# Designing a nanobody against a YybH family protein

The target is a YybH family protein from Micrococcales.

Target sequence: MASRQRRREIKEHTPAARALADLIGATNTHDFDMVSPLLAPDVVYHFTDETVRGRAAAREYFERTWHTVRDEEYGIEDVEWLVSSEATAVASYRFVWRGIIDGLPRSGSGRATNVFVRAAENRWLLAHEHLSPEPGAT

Starting nanobody, numbered sequentially rather than by an antibody scheme: EVQLVESGGGLVQPGGSLRLSCAASDYTDDISLEGWYRQAPGKGREFVAAIGSSDYTNYADSVKGRFTISRDNSKNTVYLQMNSLRAEDTAVYYCAAPGSVDSGLAYWGQGTQVTVSS

Predicted starting complex, target first:
């Protein structure tokens, strides 16, 4: 009960917070056509294992990851908005994931920074995501 | 049990219009994204349109300018208004939403048939 109400309140606070919620939900569809409209055309991802630029490269990375990590669930915790302006918003959070790799349960977590920008028609798009490992992880 | 129920399909002549509805039973306000997909005979399922919690929308190029997706939160319903229909729009239309299930889009309706024929 509280989690459903809390999710609604987060969605209604700022357009960027709604865009982040949509991005997480879209990621869990495992369909890049649901993700693509939430990304800037020139989005830059610094994943822990690879840097990709633009929607086409992002599609290739996401689709490869969903194929490799079966039944992946991706989540975020401890969201902090470091910048919230009329044109730019920056969030910091802990990401967590779980799935099945080569038939075995696997999971991981780390830290993320997202930069959202306001585009035409008041759309808020992910311009940049930077991931780093958990502190002390090897 | 959570279900998505499509309605509004039917037979229509080229150039006609239909409005599809996708109602969620036993859902509250947890659906952040909803999409419409279609599958024509002998083809794979293809993306049609999506609407996010911020009311951001996206459309496949083949339907842009002819179809409009919208949401009525008071009815927990998403609509797909289809105008200027063409024979190539003939398909079973499905609405879908993400969930906690691990197969991607976790909730699918049973589909509603749209047939565009003279």
């Amino acid at each position: 009960m509280a989690s459903r109400q809390r999710r609604r309140e987060i969605k209604e606070h700022t357009p960027a917070a709604r865009a982040l919620a949509d991005l997480i939900g879209a990621t869990n569809t495992h369909d890049f056509d649901m993700v693509s409209p939430l990304l800037a055309p020139d989005v830059v991802y610094h994943f822990t294992d690879e840097t990709v630029r633009g929607r086409a490269a992002a599609r290739e990375y996401f689709e490869r990851t969903w194929h490799t990590v079966r039944d992946e669930e991706y989540g975020i915790e401890d969201v902090e908005w470091l910048v919230s302006s009329e044109a730019t918003a920056v969030a910091s959070y802990r990401f967590v994931w779980r799935g099945i790799i080569d038939g075995l349960p696997r999971s991981g977590s780390g830290r993320a920074t997202n930069v959202f920008v306001r585009a035409a028609e008041n759309r808020w798009l992910l311009a940049h995501e930077h991931l780093s490992p958990e502190p002390g992880a090897t | 049990e959570v279900q998505l129920v499509e309605s509004g399909g039917g037979l229509v002549q080229p150039g006609g219009s239909l409005r599809l509805s996708c109602a969620a039973s036993d859902y509250t306000d947890d659906i952040s994204l909803e999409g419409w997909y279609r599958q024509a005979p002998g083809k794979g399922r293809e993306f049609v349109a999506a609407i996010g919690s911020s009311d951001y929308t996206n459309y496949a190029d083949s339907v842009k300018g002819r179809f409009t997706i919208s949401r009525d939160n008071s009815k927990n319903t998403v609509y797909l208004q289809m105008n200027s229909l063409r024979a190539e729009d003939t398909a079973v239309y499905y609405c879908a939403a993400p969930g906690s299930v691990d197969s991607g889009l976790a909730y699918w309706g049973q589909g509603t048939q749209v047939t565009v024929s003279s």

Every structure and binding effect here is computed, not measured.

## The binder's loops along the target helices

How do I31E and G104Q affect recognition of the target?

Predicted recognition suffers. The binder's Ile31, in CDR1, has no lasting contact, and Gly104, in CDR3, only grazes target Asn28. The variant has no reliable pose, and those sparse contacts do not explain why. The starting sequence remains the working design.

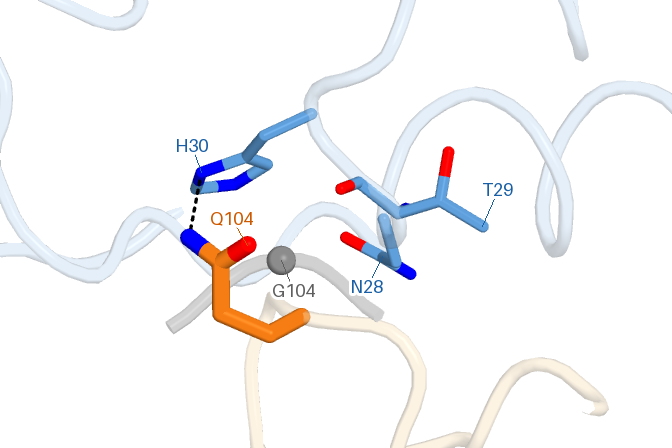
G104Q near target Asn28 and Thr29, with the old side chain gray, the new one orange and target residues blue. The close-ups each come from a single predicted structure, whose polar contacts are dashed; the text goes by what most predictions agree on, which may be fewer bonds.

Would S54E with P98N be a step backward?

Yes, predicted binding worsens. In CDR2, Ser54 hydrogen-bonds to target Asp22 and rests against Arg18, while CDR3's Pro98 lies on target Gly25 and Thr29. No convincing pose emerges for the variant. Glutamate may repel Asp22, and asparagine may fit the helix surface less well than a nonpolar ring.

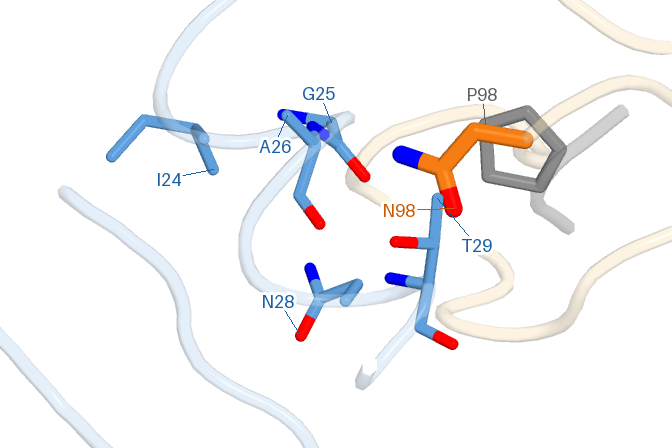
P98N overlaid on the earlier pose, beside target Gly25 and Thr29.

What's the verdict on E34L and S53N?

Unfavourable, with weaker predicted binding and an uncertain pose. The binder's Glu34 only brushes target Met34, but Ser53 hydrogen-bonds to target Asp22 through both backbone and side chain. Asparagine may not reproduce that compact arrangement, though either substitution could be responsible.

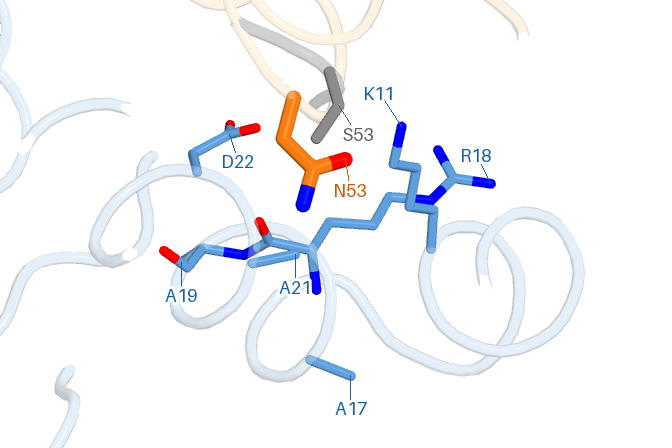
S53N overlaid on the earlier pose, near target Arg18 and Asp22.

With D30H, N58S and D102W, does the binder become less sticky?

Yes, it is predicted to be less sticky. In the working design, Asp30 lies against target Arg7, Asn58 meets target Pro37, and Asp102 has no consistent partner. The variant cannot be placed with confidence. Losing a negative charge near arginine might contribute, but the cause is unresolved.

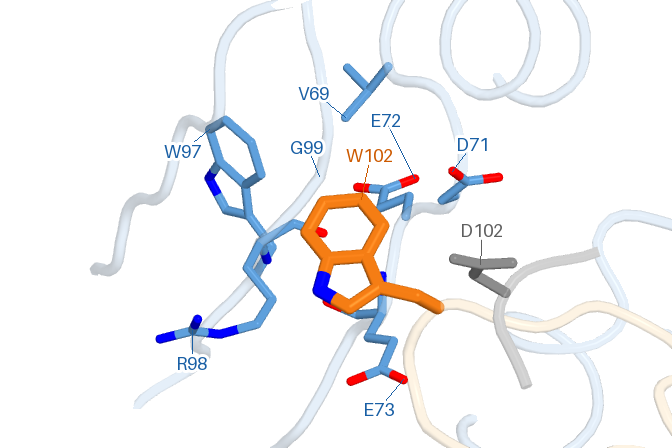
D102W overlaid on the earlier pose, near target Glu73, Trp97 and Arg98.

## CDR3 and the target strands

What do D102V and L105A do to recognition?

Predicted recognition improves, and this variant becomes the working design. Val102, like the aspartate before it, makes no stable contact. Leu105 rests on target Thr29, whereas the smaller alanine just reaches Glu73.

The binder shifts: its Val101 now packs against target Val96 and its Ser32 hydrogen-bonds to Asp22, although Asn58 leaves Pro37. Shedding bulk and charge may let CDR3 settle against the strands.

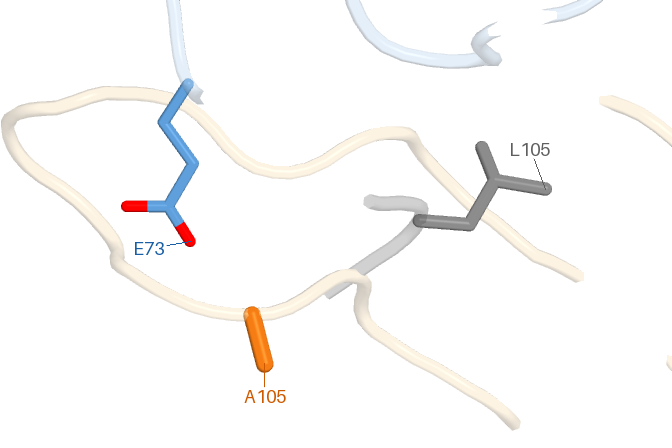
L105A beside target Glu73, with the old binder overlaid on the new pose.

Do Y56I, P98N and V101F set the binder back?

Yes, predicted binding worsens sharply, with no dependable pose. All these positions engage the target. Tyr56 hydrogen-bonds to the Met34 backbone and covers Pro37 and Leu38. Pro98 sits on Gly25, Asn28 and Thr29, and Val101 nestles against Glu73, Tyr74, Gly75 and Val96. Changing these fitted shapes together may disturb too much of the interface.

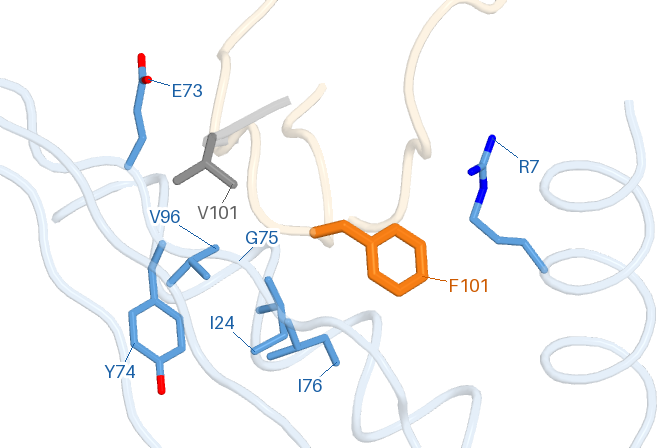
V101F overlaid on the earlier pose, near target Glu73, Tyr74, Gly75 and Val96.

## CDR2 and the surface around Asp22 and Met34

How do Y56R and S100D fare?

Badly: predicted binding is much weaker, and the pose is unclear. Arginine puts a charge where Tyr56 covers the target's nonpolar Pro37 and Leu38, close to the positive Arg123. Ser100 lightly touches several target residues, including Glu73, which might repel an aspartate.

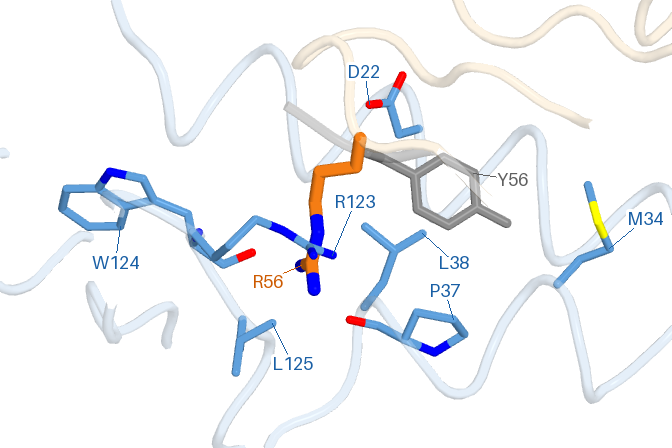
Y56R overlaid on the earlier pose, near target Pro37, Leu38 and Arg123.

Is the binder less sticky with S53L, D55N and Y56T?

Yes, far less so in the prediction. Leu53 keeps its backbone hydrogen bond to target Asp22 but lacks serine's bonding hydroxyl. Asn55 loses the aspartate's faint contacts around target Arg123. Thr56 merely grazes Arg123, giving up tyrosine's hold on Met34, Pro37 and Leu38.

In the shifted pose, the binder's Val101 gains contacts with target Ala21 and Ile76, but hydrogen bonds from Ser32 to Asp22 and from Gly99 to Asn28 disappear. The losses apparently dominate.

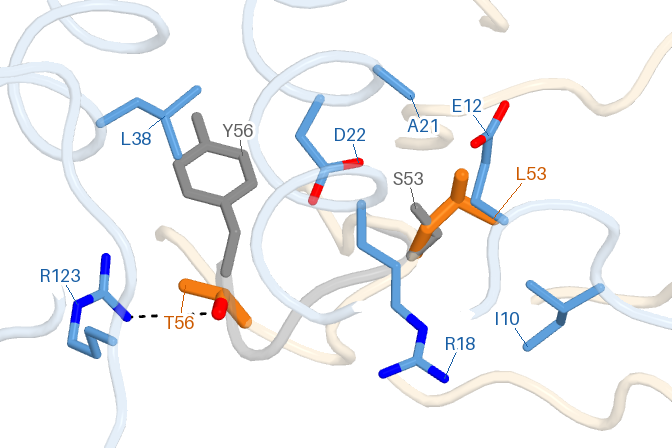
S53L and Y56T with target Arg18, Asp22, Leu38 and Arg123.

What effect do G52F and N58R have on recognition?

Predicted recognition improves greatly, making this the working design. Gly52 hardly reaches target Asp22, whereas phenylalanine packs against Asp22, Met34 and Leu38. Asn58 hydrogen-bonds to the backbone of target Asp33, while arginine forms salt bridges with Asp31 and Asp33 and lies along Met34.

Filling a largely nonpolar gap and pairing opposite charges could both help. The gain comes even though the binder moves and its Ser54 lets go of target Arg18 and Asp22.

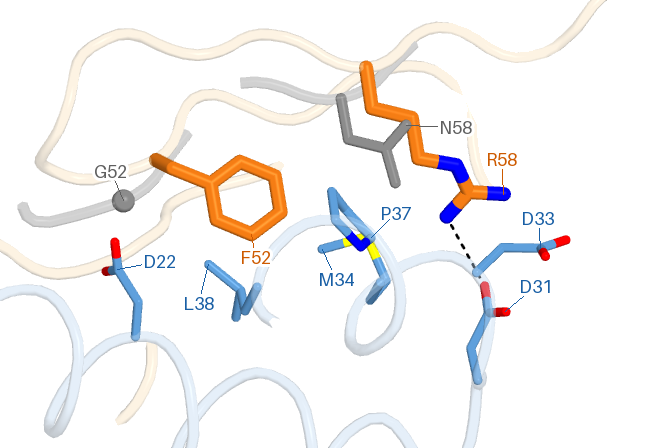
G52F and N58R with target Asp22, Asp31, Asp33, Met34 and Leu38.

Would A50S, R58H and S103I be a step backward?

Yes, a large one for predicted binding. Ser50 stays on target Met34, as alanine does, but the shorter, mostly neutral His58 meets Pro37 and loses the salt bridges. Ile103 packs on target Glu73, Val96, Trp97 and Arg98, where serine only skims Glu73. The pose shifts, and the binder's framework Tyr37 and Phe47 reach target Asp31 and Asp33. These additions do not seem to replace the charge pairing.

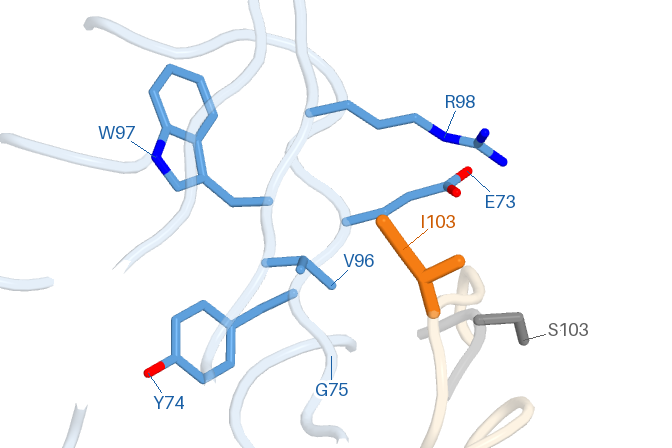
S103I against target Glu73, Val96, Trp97 and Arg98.

What's the verdict on R58M and V102W?

Strongly unfavourable for predicted binding. In a shifted pose, Met58 still lies on target Asp33 and Met34 and adds Pro37, but it cannot form salt bridges. Trp102 finds no regular partner, where valine brushes target Gly75 and Ile76. Together with the histidine variant, this suggests that charge matters at position 58, though neither variant isolates it.

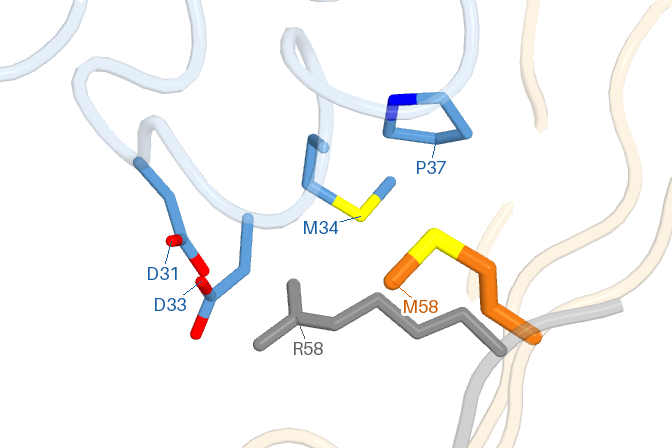
R58M beside target Asp31, Asp33, Met34 and Pro37.

Do S53Q and Y56F make the binder less sticky?

Yes, predicted binding weakens. Gln53 keeps the Arg18 contact and the backbone bond to target Asp22, but loses the side-chain bond. Phe56 stays on target Pro37 while losing Arg123. The binder's Ser54 regains a backbone bond to Asp22, evidently without making up the difference.

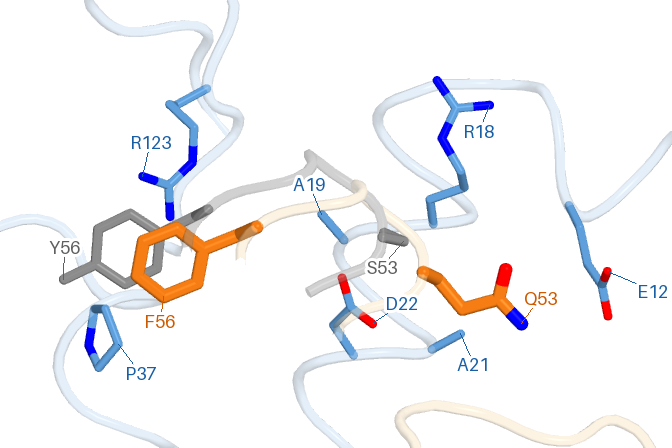
S53Q and Y56F with target Arg18, Asp22, Pro37 and Arg123.

## CDR1, CDR3 and the central helix

How does recognition respond to D30H, F52W and V101W?

It suffers badly in the prediction. His30 loses the aspartate's slight contacts with target His13 and Arg18. Trp52 keeps phenylalanine's partners and adds a hydrogen bond to the target's Met34 backbone. Trp101 preserves valine's packing and backbone bond with target Ile76, trading Ala21 for Lys11. The contacts do not explain so large a drop, though the bulky rings may strain the fit.

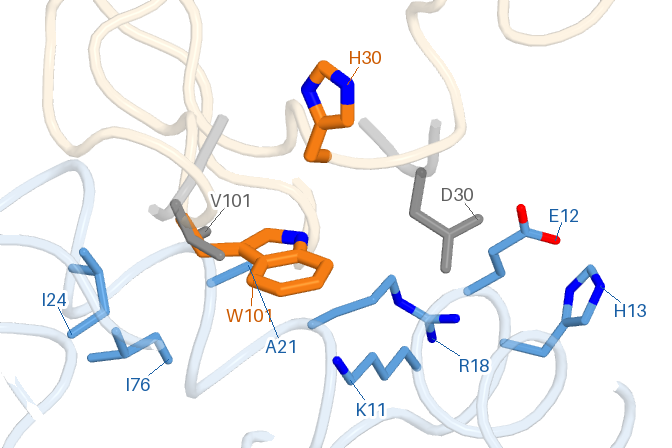
V101W and D30H with target Lys11, His13, Arg18, Ala21 and Ile76.

Would L33I, Y56L and P98F be a step backward?

No, they are a predicted step forward and give the new working design. Ile33 keeps leucine's packing on target Asp22, Gly25, Ala26 and Met34, but loses the backbone bond to Asp22. Leu56 takes over tyrosine's contacts with target Pro37 and Arg123. Pro98 by now rests only on target Gly25, while phenylalanine also covers Asn28 and Thr29.

As the pose adjusts, the binder's Ser54 bonds to Asp22 through backbone and side chain, and Gly99 bonds to Asn28, though Val101 leaves Ala21. Glycine's lack of a side chain leaves a flat spot on the target helix that plausibly suits a ring, but the credit cannot be divided.

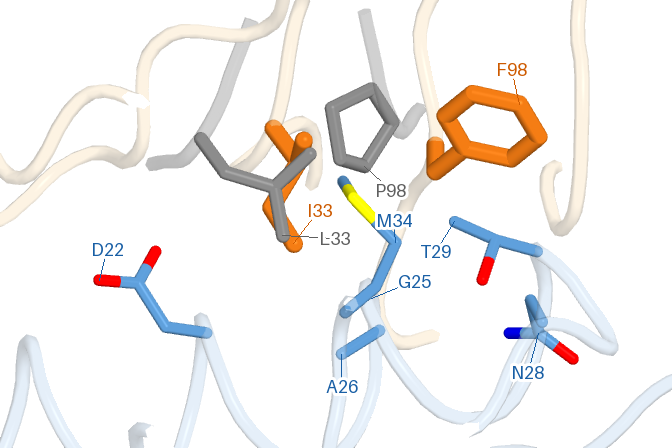
L33I and P98F against target Gly25, Ala26, Asn28, Thr29 and Met34.

Where do D26P and F98Y leave the binder?

About where it was: predicted binding is essentially unchanged, and the working design stays. Pro26 loses the aspartate's salt bridge with target Arg4, while Tyr98 covers the same target residues as phenylalanine. The salt bridge may matter little, or the two effects may cancel.

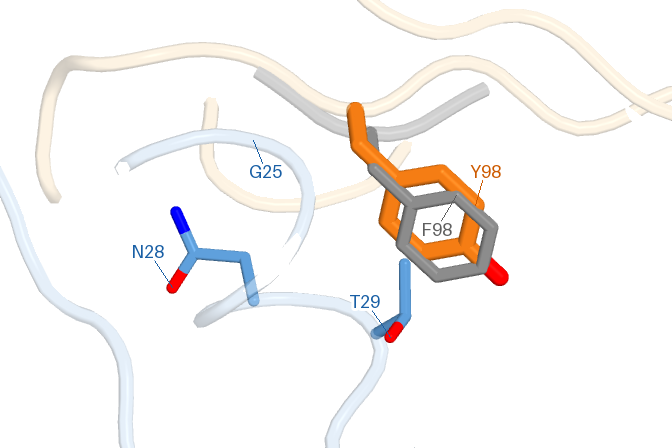
F98Y over target Gly25, Asn28 and Thr29.

## What this target wants from a binder

The best design carries L33I, G52F, Y56L, N58R, P98F, D102V and L105A. It has a confidently modelled interface and far better predicted binding than the start.

Final sequence: EVQLVESGGGLVQPGGSLRLSCAASDYTDDISIEGWYRQAPGKGREFVAAIFSSDLTRYADSVKGRFTISRDNSKNTVYLQMNSLRAEDTAVYYCAAFGSVVSGAAYWGQGTQVTVSS

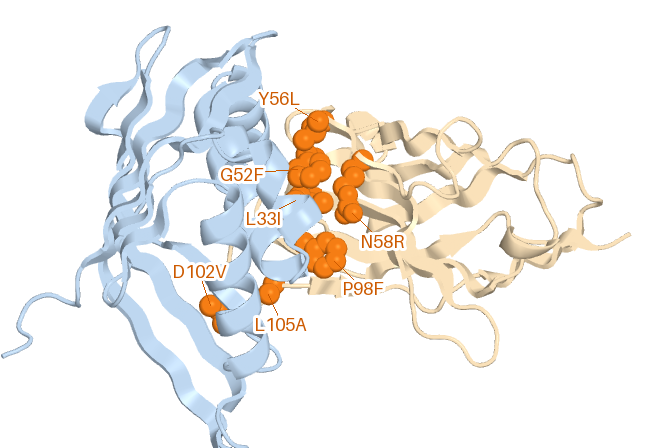
The final complex, with the target pale blue, the binder pale orange and side chains that differ from the start as orange spheres.

The predictions favor a nonpolar centre with polar anchors beside it. Binder Ile33, Phe47, Ala50 and Phe52 surround target Met34, Leu56 covers Pro37, and an aromatic ring at 98 lies over Gly25, Asn28 and Thr29. The anchors are arginine at 58, paired with target Asp31 and Asp33, and serines at 53 and 54, whose hydroxyls bond to Asp22.

In CDR3, the predictions favor modest, uncharged side chains near the strands. Val102 and Ala105 end up against target Glu73, while the backbones of Gly99 and Ser100 bond to Asn28 and Ile76.

They argue against replacing Arg58, enlarging Ser53, placing an acid at 54 or asparagine at 98, and putting large rings at 101 or 102. Position 56 appears selective, since only leucine replaces tyrosine in an improved variant. Because substitutions always come in groups, each of these preferences is an inference.